The target is the bacterial FeMo cofactor biosynthesis protein NifB.

Target sequence: MKVAFATQDLRRVDAHFGWAKNIAIYDVAPSGHVFLKAVEFEGDLKEDGDDDKLAPKIEAIKDCAILYVAAIGGAGAARVVANNIHPIKVNKPENILALLEKLERVLKGTPPPWLRKALAKDQRRTFEFDE

Starting minibinder sequence: QNNKLSKKEKEEFIQALLKLMSQNKKYIKEVKSSEEYSDEEKKEIIEFFQLILDQYEEIYREYVQ

The predicted pose of the binder on its target:
Amino acid sequence: MKVAFATQDLRRVDAHFGWAKNIAIYDVAPSGHVFLKAVEFEGDLKEDGDDDKLAPKIEAIKDCAILYVAAIGGAGAARVVANNIHPIKVNKPENILALLEKLERVLKGTPPPWLRKALAKDQRRTFEFDE
Amino acid sequence: QNNKLSKKEKEEFIQALLKLMSQNKKYIKEVKSSEEYSDEEKKEIIEFFQLILDQYEEIYREYVQ
Repeated sequence: MKVAFATQDLRRVDAHFGWAKNIAIYDVAPSGHVFLKAVEFEGDLKEDGDDDKLAPKIEAIKDCAILYVAAIGGAGAARVVANNIHPIKVNKPENILALLEKLERVLKGTPPPWLRKALAKDQRRTFEFDE
Repeated sequence: QNNKLSKKEKEEFIQALLKLMSQNKKYIKEVKSSEEYSDEEKKEIIEFFQLILDQYEEIYREYVQ
């Protein structure tokens, strides 16, 4: 399953979702994790008409199951959850690799239904079967 | 100018959020009473899902306001 991290330095979850410089995306399974990409975002101080400031970030994480943030506003959180993405607010800046290791251990157990669905949801993308 | 969810989307979001909160509360209780996990495993699993539950409760309070 894909997991996103709101980050300034690509090492820690230390960013508010609305102002994150970067979103780092990993693929995570009980067996381990793989870095997929980092998406960079500019500060948005422009009046680009009616442009939605969160739309680029939502699009970047649209296929992720989990979003780690240092903070998130109510409207942003509602849109993230409406896209079947589960936001997790860390209480202090945490190392991304440490969070990935915790998540791997959780996934080795018997996770709740919503997390099992997230693992199964990637079947058309992650399977290498012909057709 | 925030793009807000429609009335129907807001209702669906609230119901989804309440269902997720209920699932996590039930799961935490099951882990606490389980004999299949060590005390250390219980602590890690409960802390992880408690963080998720706390976030959902915060979103619910902010959103319903």

All structures and outcomes here are computed predictions rather than measurements, and real binding may differ.

Step 1 is E62→L, which is predicted to make the binder superior to the starting design. In the binder's second helix, E62 hydrogen-bonds to the backbone of target G74, whereas leucine rests against that glycine. Glycine leaves its backbone exposed, and covering it with a nonpolar group may cost less than holding a charge there. Elsewhere, binder Q23 picks up target P113 and W114, and binder L51 meets target I88, so the gain may not be wholly local. This design becomes the baseline.

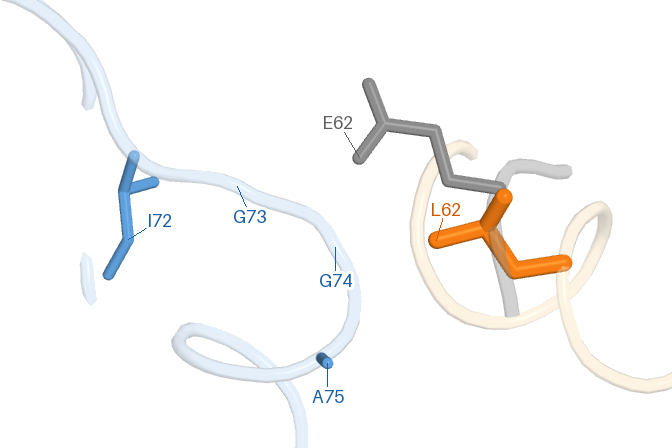
E62→L beside target I72, G73, G74 and A75, with the old side chain gray, the new one orange and target residues blue. In every panel, a dashed line is a polar contact in that particular model; the description keeps to bonds found in a majority of the models.

Step 2 is Y56→S + L62→N + Y63→L, and its expected effect on affinity is detrimental. In the baseline, binder Y56 hydrogen-bonds to target H86, while L62 and Y63 lie against target G74 and A78. The variant cannot be placed reliably on the target. Losing aromatic and nonpolar surface along the second helix is a plausible cause, but no single edit can be blamed. The baseline stays.

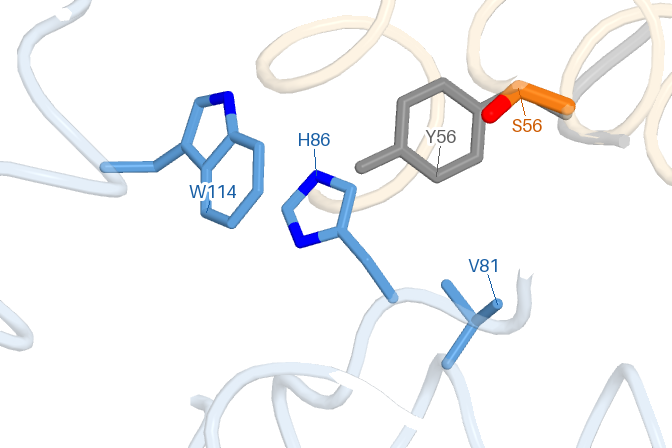
Y56→S with target V81, H86 and W114.

In step 3, Y37→Q + F49→D + E58→R leaves a far weaker binder in the prediction, with no dependable bound arrangement. Binder F49 normally sits among target V106, P112, W114 and L115, where a charged aspartate would be expensive to bury. That is the likeliest problem, though it is not isolated: binder Y37, which hydrogen-bonds to the backbone of target T110, is also replaced, and arginine brings a positive charge near target K89. None of these edits is kept.

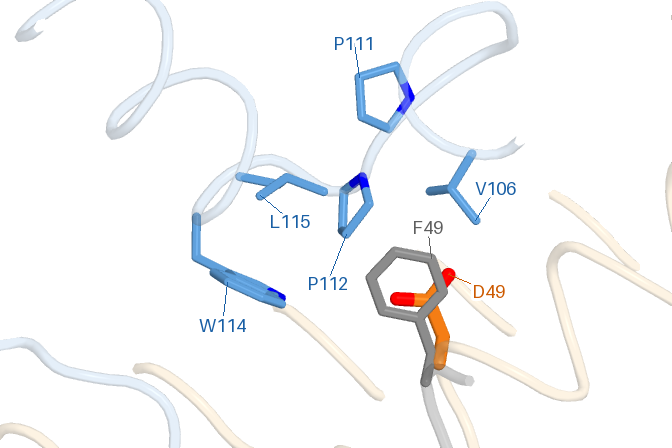
F49→D with target V106, P112, W114 and L115.

With Q55→T in place at step 4, the binder is expected to bind better. In the baseline, Q55 lies against target P87 alone. Threonine reaches target P87, I88 and K89 and hydrogen-bonds to the K89 backbone, as glutamine does in the starting design. Binder Y56 also settles against target H86. A short, branched side chain seems to fit closely against this strand, and T55 joins the baseline.

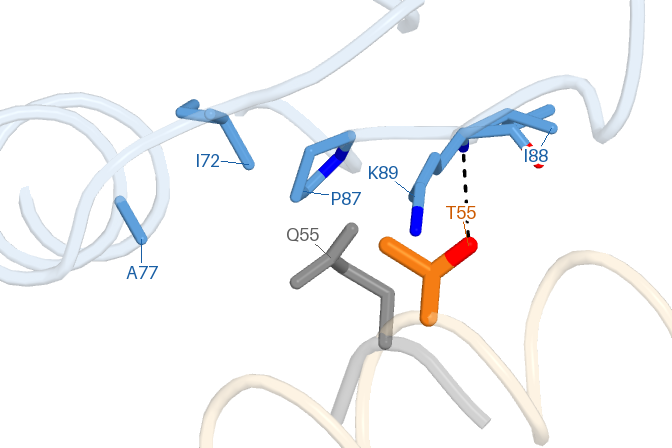
Q55→T with target I72, A77, P87, I88 and K89.

Step 5, E44→N, puts the binder on par with the baseline in modelled binding. Binder E44 lies along target K102 and R105 and forms a salt bridge with the latter. Asparagine trades these contacts for a hydrogen bond to the K102 backbone. Either the new bond compensates or the salt bridge is worth little, as is common where water competes. E44 stays.

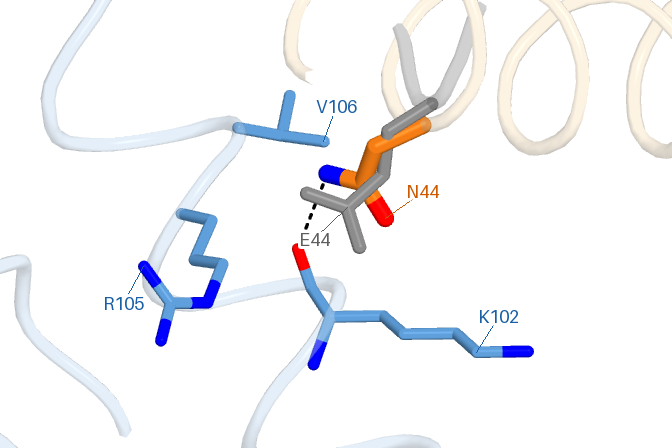
E44→N with target K102, R105 and V106.

For step 6, L5→V, no effect on affinity is expected. L5, in a loop near the binder's N-terminus, only grazes target A78, and the shorter valine makes no lasting contact. Binder Y37 gains a contact with target G109 without evident benefit. There seems to be little to lose by shortening this leucine, and the edit is not carried forward.

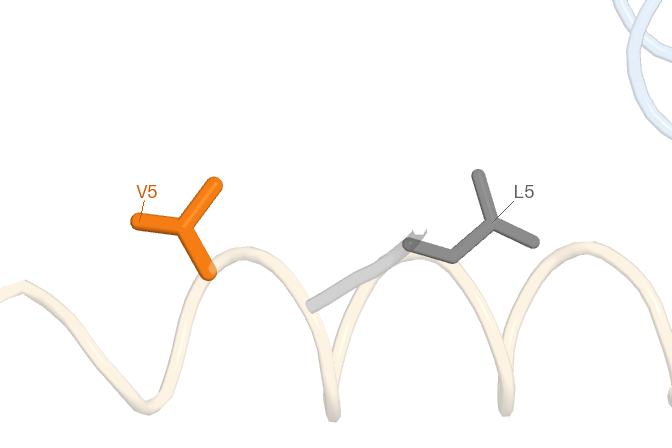
L5→V, with the old binder laid onto the new pose and no target residue near enough to draw.

Step 7, T55→W, leaves a much weaker binder by prediction. Threonine's fit against target P87, I88 and K89 gives way to a complex too uncertain to interpret. The large, rigid indole probably cannot be accommodated between the binder helix and the target strand. The baseline keeps T55.

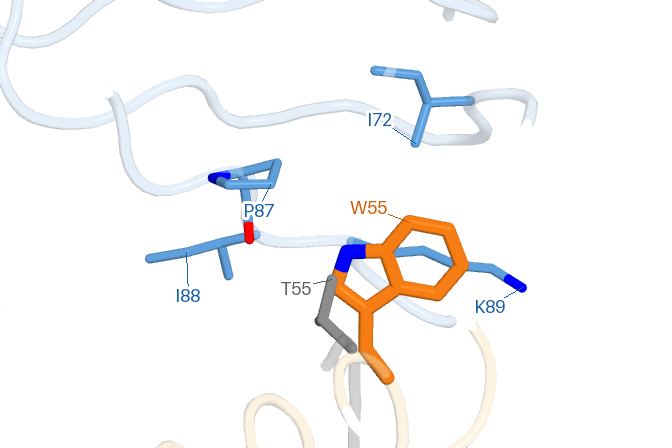
T55→W with target I72, P87, I88 and K89.

With Y27→D at step 8, the binder is predicted to bind worse. Y27, in the binder's first helix, covers target T110, P111 and P112 and hydrogen-bonds to the T110 backbone. Aspartate merely brushes target P112, P113 and W114. Aromatic rings stack well on prolines, which a small carboxylate presumably cannot imitate. Other contacts shift too: binder L20 loses target H86 and binder F49 loses target V106, and new contacts from binder Y37 and F48 do not make up the difference. Y27 is retained.

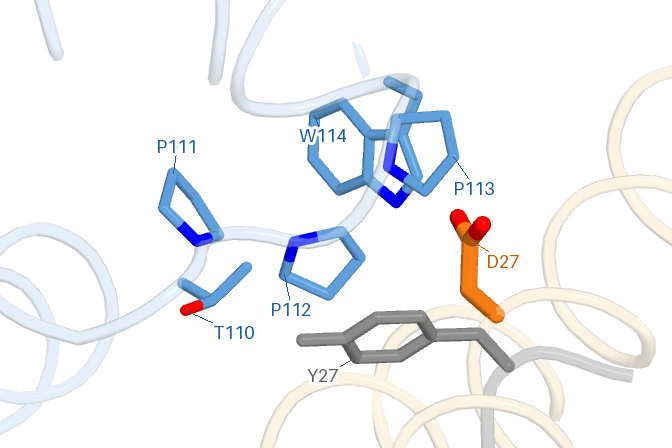
Y27→D with target T110, P111, P112, P113 and W114.

In computed binding, step 9's I59→L is level with the baseline. Both isomers rest on target A77, suggesting that either branching pattern supplies enough nonpolar surface. Elsewhere, binder L5 meets target A78 and binder Y63 hydrogen-bonds to the backbone of target A75, while binder Y56 loses its packing against target H86. The baseline is unchanged.

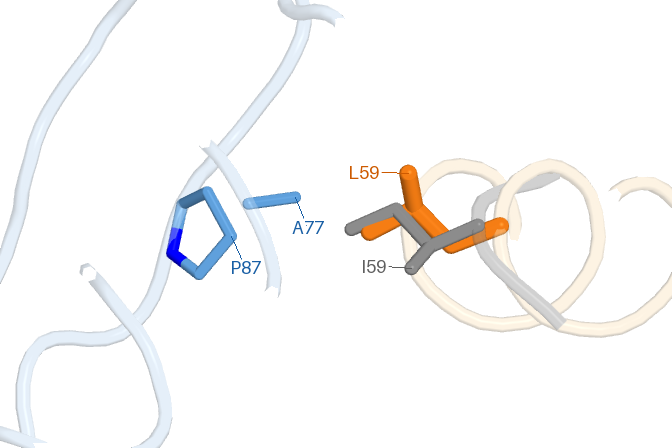
I59→L with target A77 and P87.

Step 10 combines F13→W + I52→V + T55→K, and the predicted effect on affinity is strongly detrimental. In the baseline, binder F13 covers target A78 and V81, I52 touches target I88 and W114, and T55 sits against the target strand. No trustworthy placement emerges for the variant. Tryptophan may crowd the target helix, valine may leave a gap, and lysine may repel target K89, but these effects cannot be separated. All are dropped.

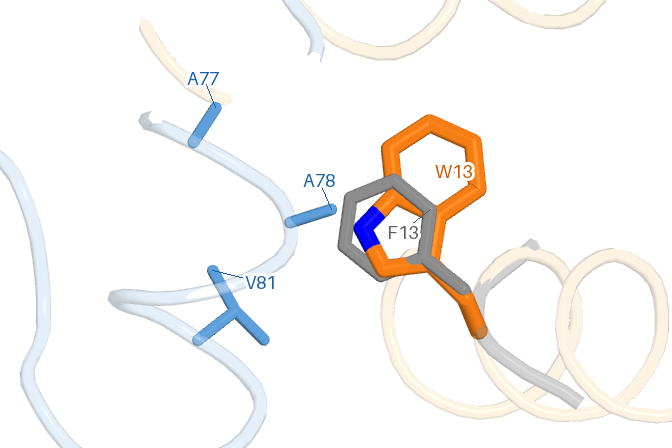
F13→W with target A77, A78 and V81, the variant laid onto the earlier design's pose.

In step 11, F13→V + T55→N + E58→D is expected to leave a far weaker binder, and its position on the target is unresolved. Valine offers less surface to target A78 and V81, asparagine lacks threonine's methyl group, and aspartate may be too short to keep binder E58's salt bridge with target K89. Any of these could contribute, and the baseline stands.

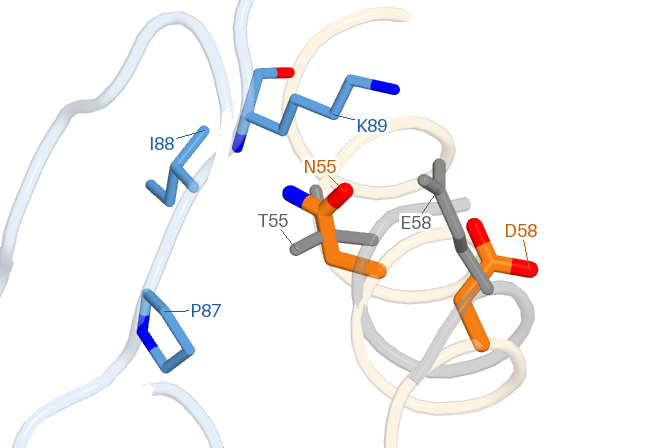
T55→N + E58→D with target P87, I88 and K89.

With F49→W in place at step 12, the modelled binder holds the target less well. Phenylalanine contacts target V106, P112 and W114. Tryptophan keeps P112 and W114 but exchanges V106 for L115, and binder Y56 no longer rests on target H86. Since both side chains are aromatic, this hydrophobic patch appears sensitive to size and shape as well. F49 stays.

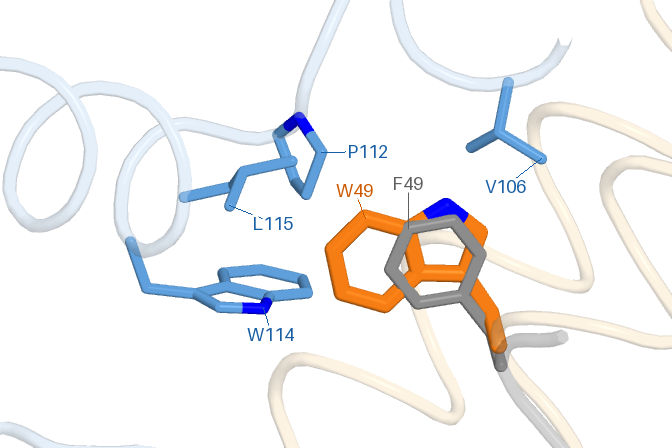
F49→W with target V106, P112, W114 and L115.

Step 13, F48→G, makes the binder far inferior to the baseline in predicted binding. Binder F48 spans target I88, L103 and V106, and without its ring no convincing complex forms. Glycine likely empties a hydrophobic pocket and may also loosen the binder's second helix. As a lone edit, it points directly to the importance of F48, which is kept.

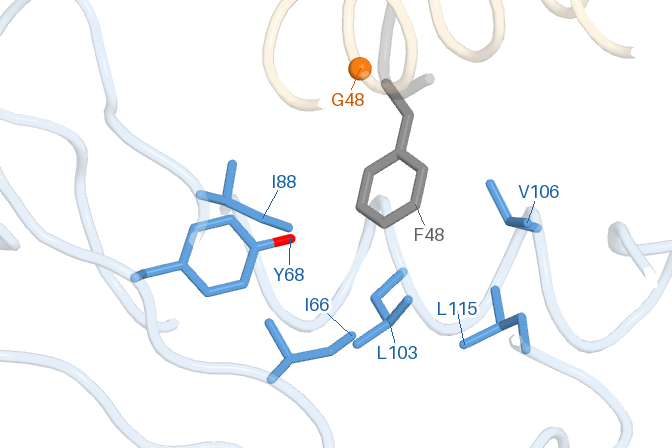
F48→G with target I66, Y68, I88, L103, V106 and L115.

Step 14 is I52→F, and the computed effect on affinity is beneficial. Isoleucine touches target I88 and W114. Phenylalanine holds both and extends to target I66, H86 and P87. The ring apparently fills space that isoleucine leaves open, enough to outweigh binder Y56's lost packing against target H86. F52 enters the baseline.

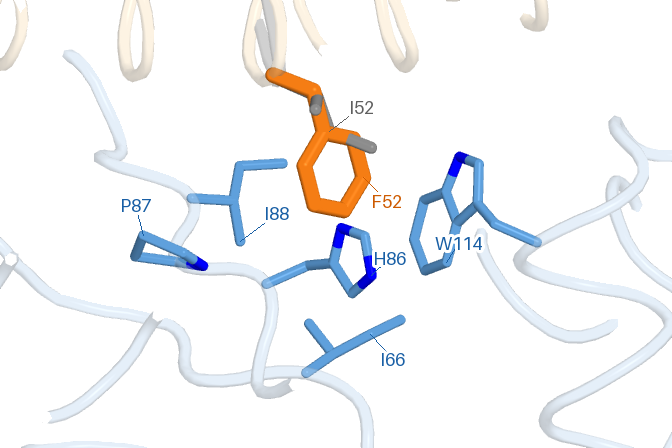
I52→F with target I66, H86, P87, I88 and W114.

In step 15, L5→M + E11→K + Y63→F yields a binder predicted to be stronger. Methionine lies against target A78, which leucine only skims. Binder position 11 has no persistent target contact with either charge. Phenylalanine stays on target G74 but gives up tyrosine's hydrogen bond to its backbone. Better nonpolar coverage of this target helix may explain the gain, although no edit can be credited individually. The whole set is carried forward.

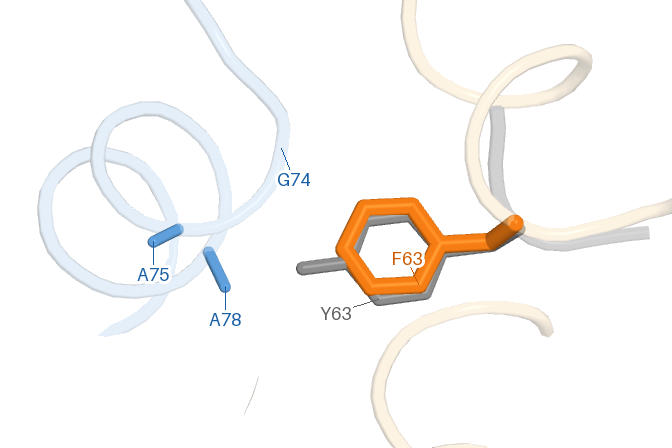
Y63→F with target G74, A75 and A78.

With L51→Q at step 16, the binder is expected to bind about the same. Glutamine preserves leucine's contact with target I88 and adds a hydrogen bond to the backbone of target K89, while binder E44 gains contact with target K102. The cost of taking an amide out of water may cancel the new bond. L51 remains in the baseline.

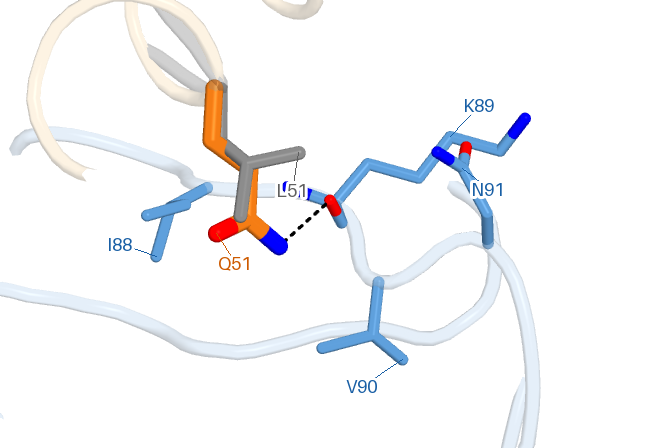
L51→Q with target I88, K89, V90 and N91.

Step 17, T55→M, is predicted to put binding on par with the baseline. Methionine keeps target P87 and K89 and reaches I72, but loses I88 and the backbone hydrogen bond. Binder F13, L20 and Q23 gain contacts as M5, E44 and E58 lose some. The hydrogen bond therefore seems replaceable, and a flexible chain may find room where tryptophan cannot. T55 stays.

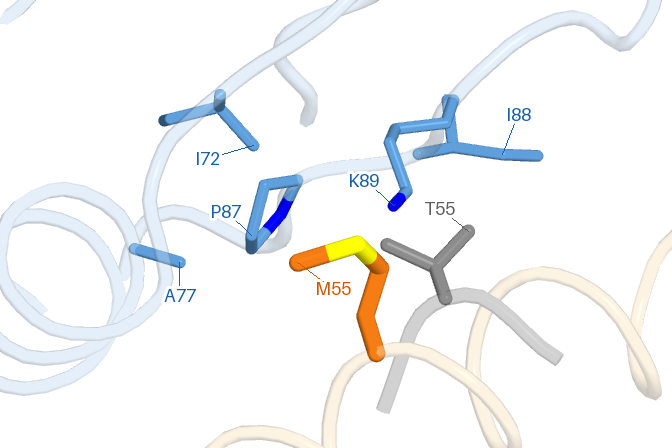
T55→M with target I72, A77, P87, I88 and K89.

The best design overall is the baseline from step 15, carrying L5→M + E11→K + I52→F + Q55→T + E62→L + Y63→F. It is predicted to bind far better than the starting design, and its interface is modelled with confidence.

Final sequence: QNNKMSKKEKKEFIQALLKLMSQNKKYIKEVKSSEEYSDEEKKEIIEFFQLFLDTYEEIYRLFVQ

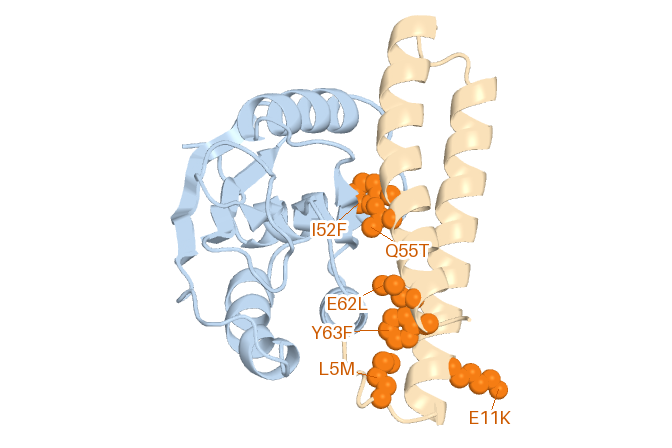
The whole final complex, with the target pale blue, the binder pale orange and side chains that differ from the start as orange spheres.

The predictions favor a binder whose second helix presents phenylalanines to the target's hydrophobic surface: F48 against target I88, L103 and V106, F49 against target V106 and P112, and F52 between target I66, the H86 to I88 strand and W114. Size needs matching at each site, since phenylalanine improves on isoleucine at 52 while tryptophan falls short of phenylalanine at 49. Binder position 27 favors tyrosine over aspartate against the target's proline-rich loop, and position 55 suits compact threonine or flexible methionine.

Around target G73 to V81, the favored design offers nonpolar side chains from binder M5, F13, I59, L62 and F63, although only L62 shows a predicted gain in isolation. Binder positions 5, 44, 51 and 59 tolerate the replacements tried, and an added hydrogen bond does not by itself promise tighter binding. The clearest things to avoid in the binder are glycine at 48, tryptophan at 49 or 55, and aspartate at 27. Charge at 49 or 55 also looks unfavorable, though that evidence comes only from combined edits.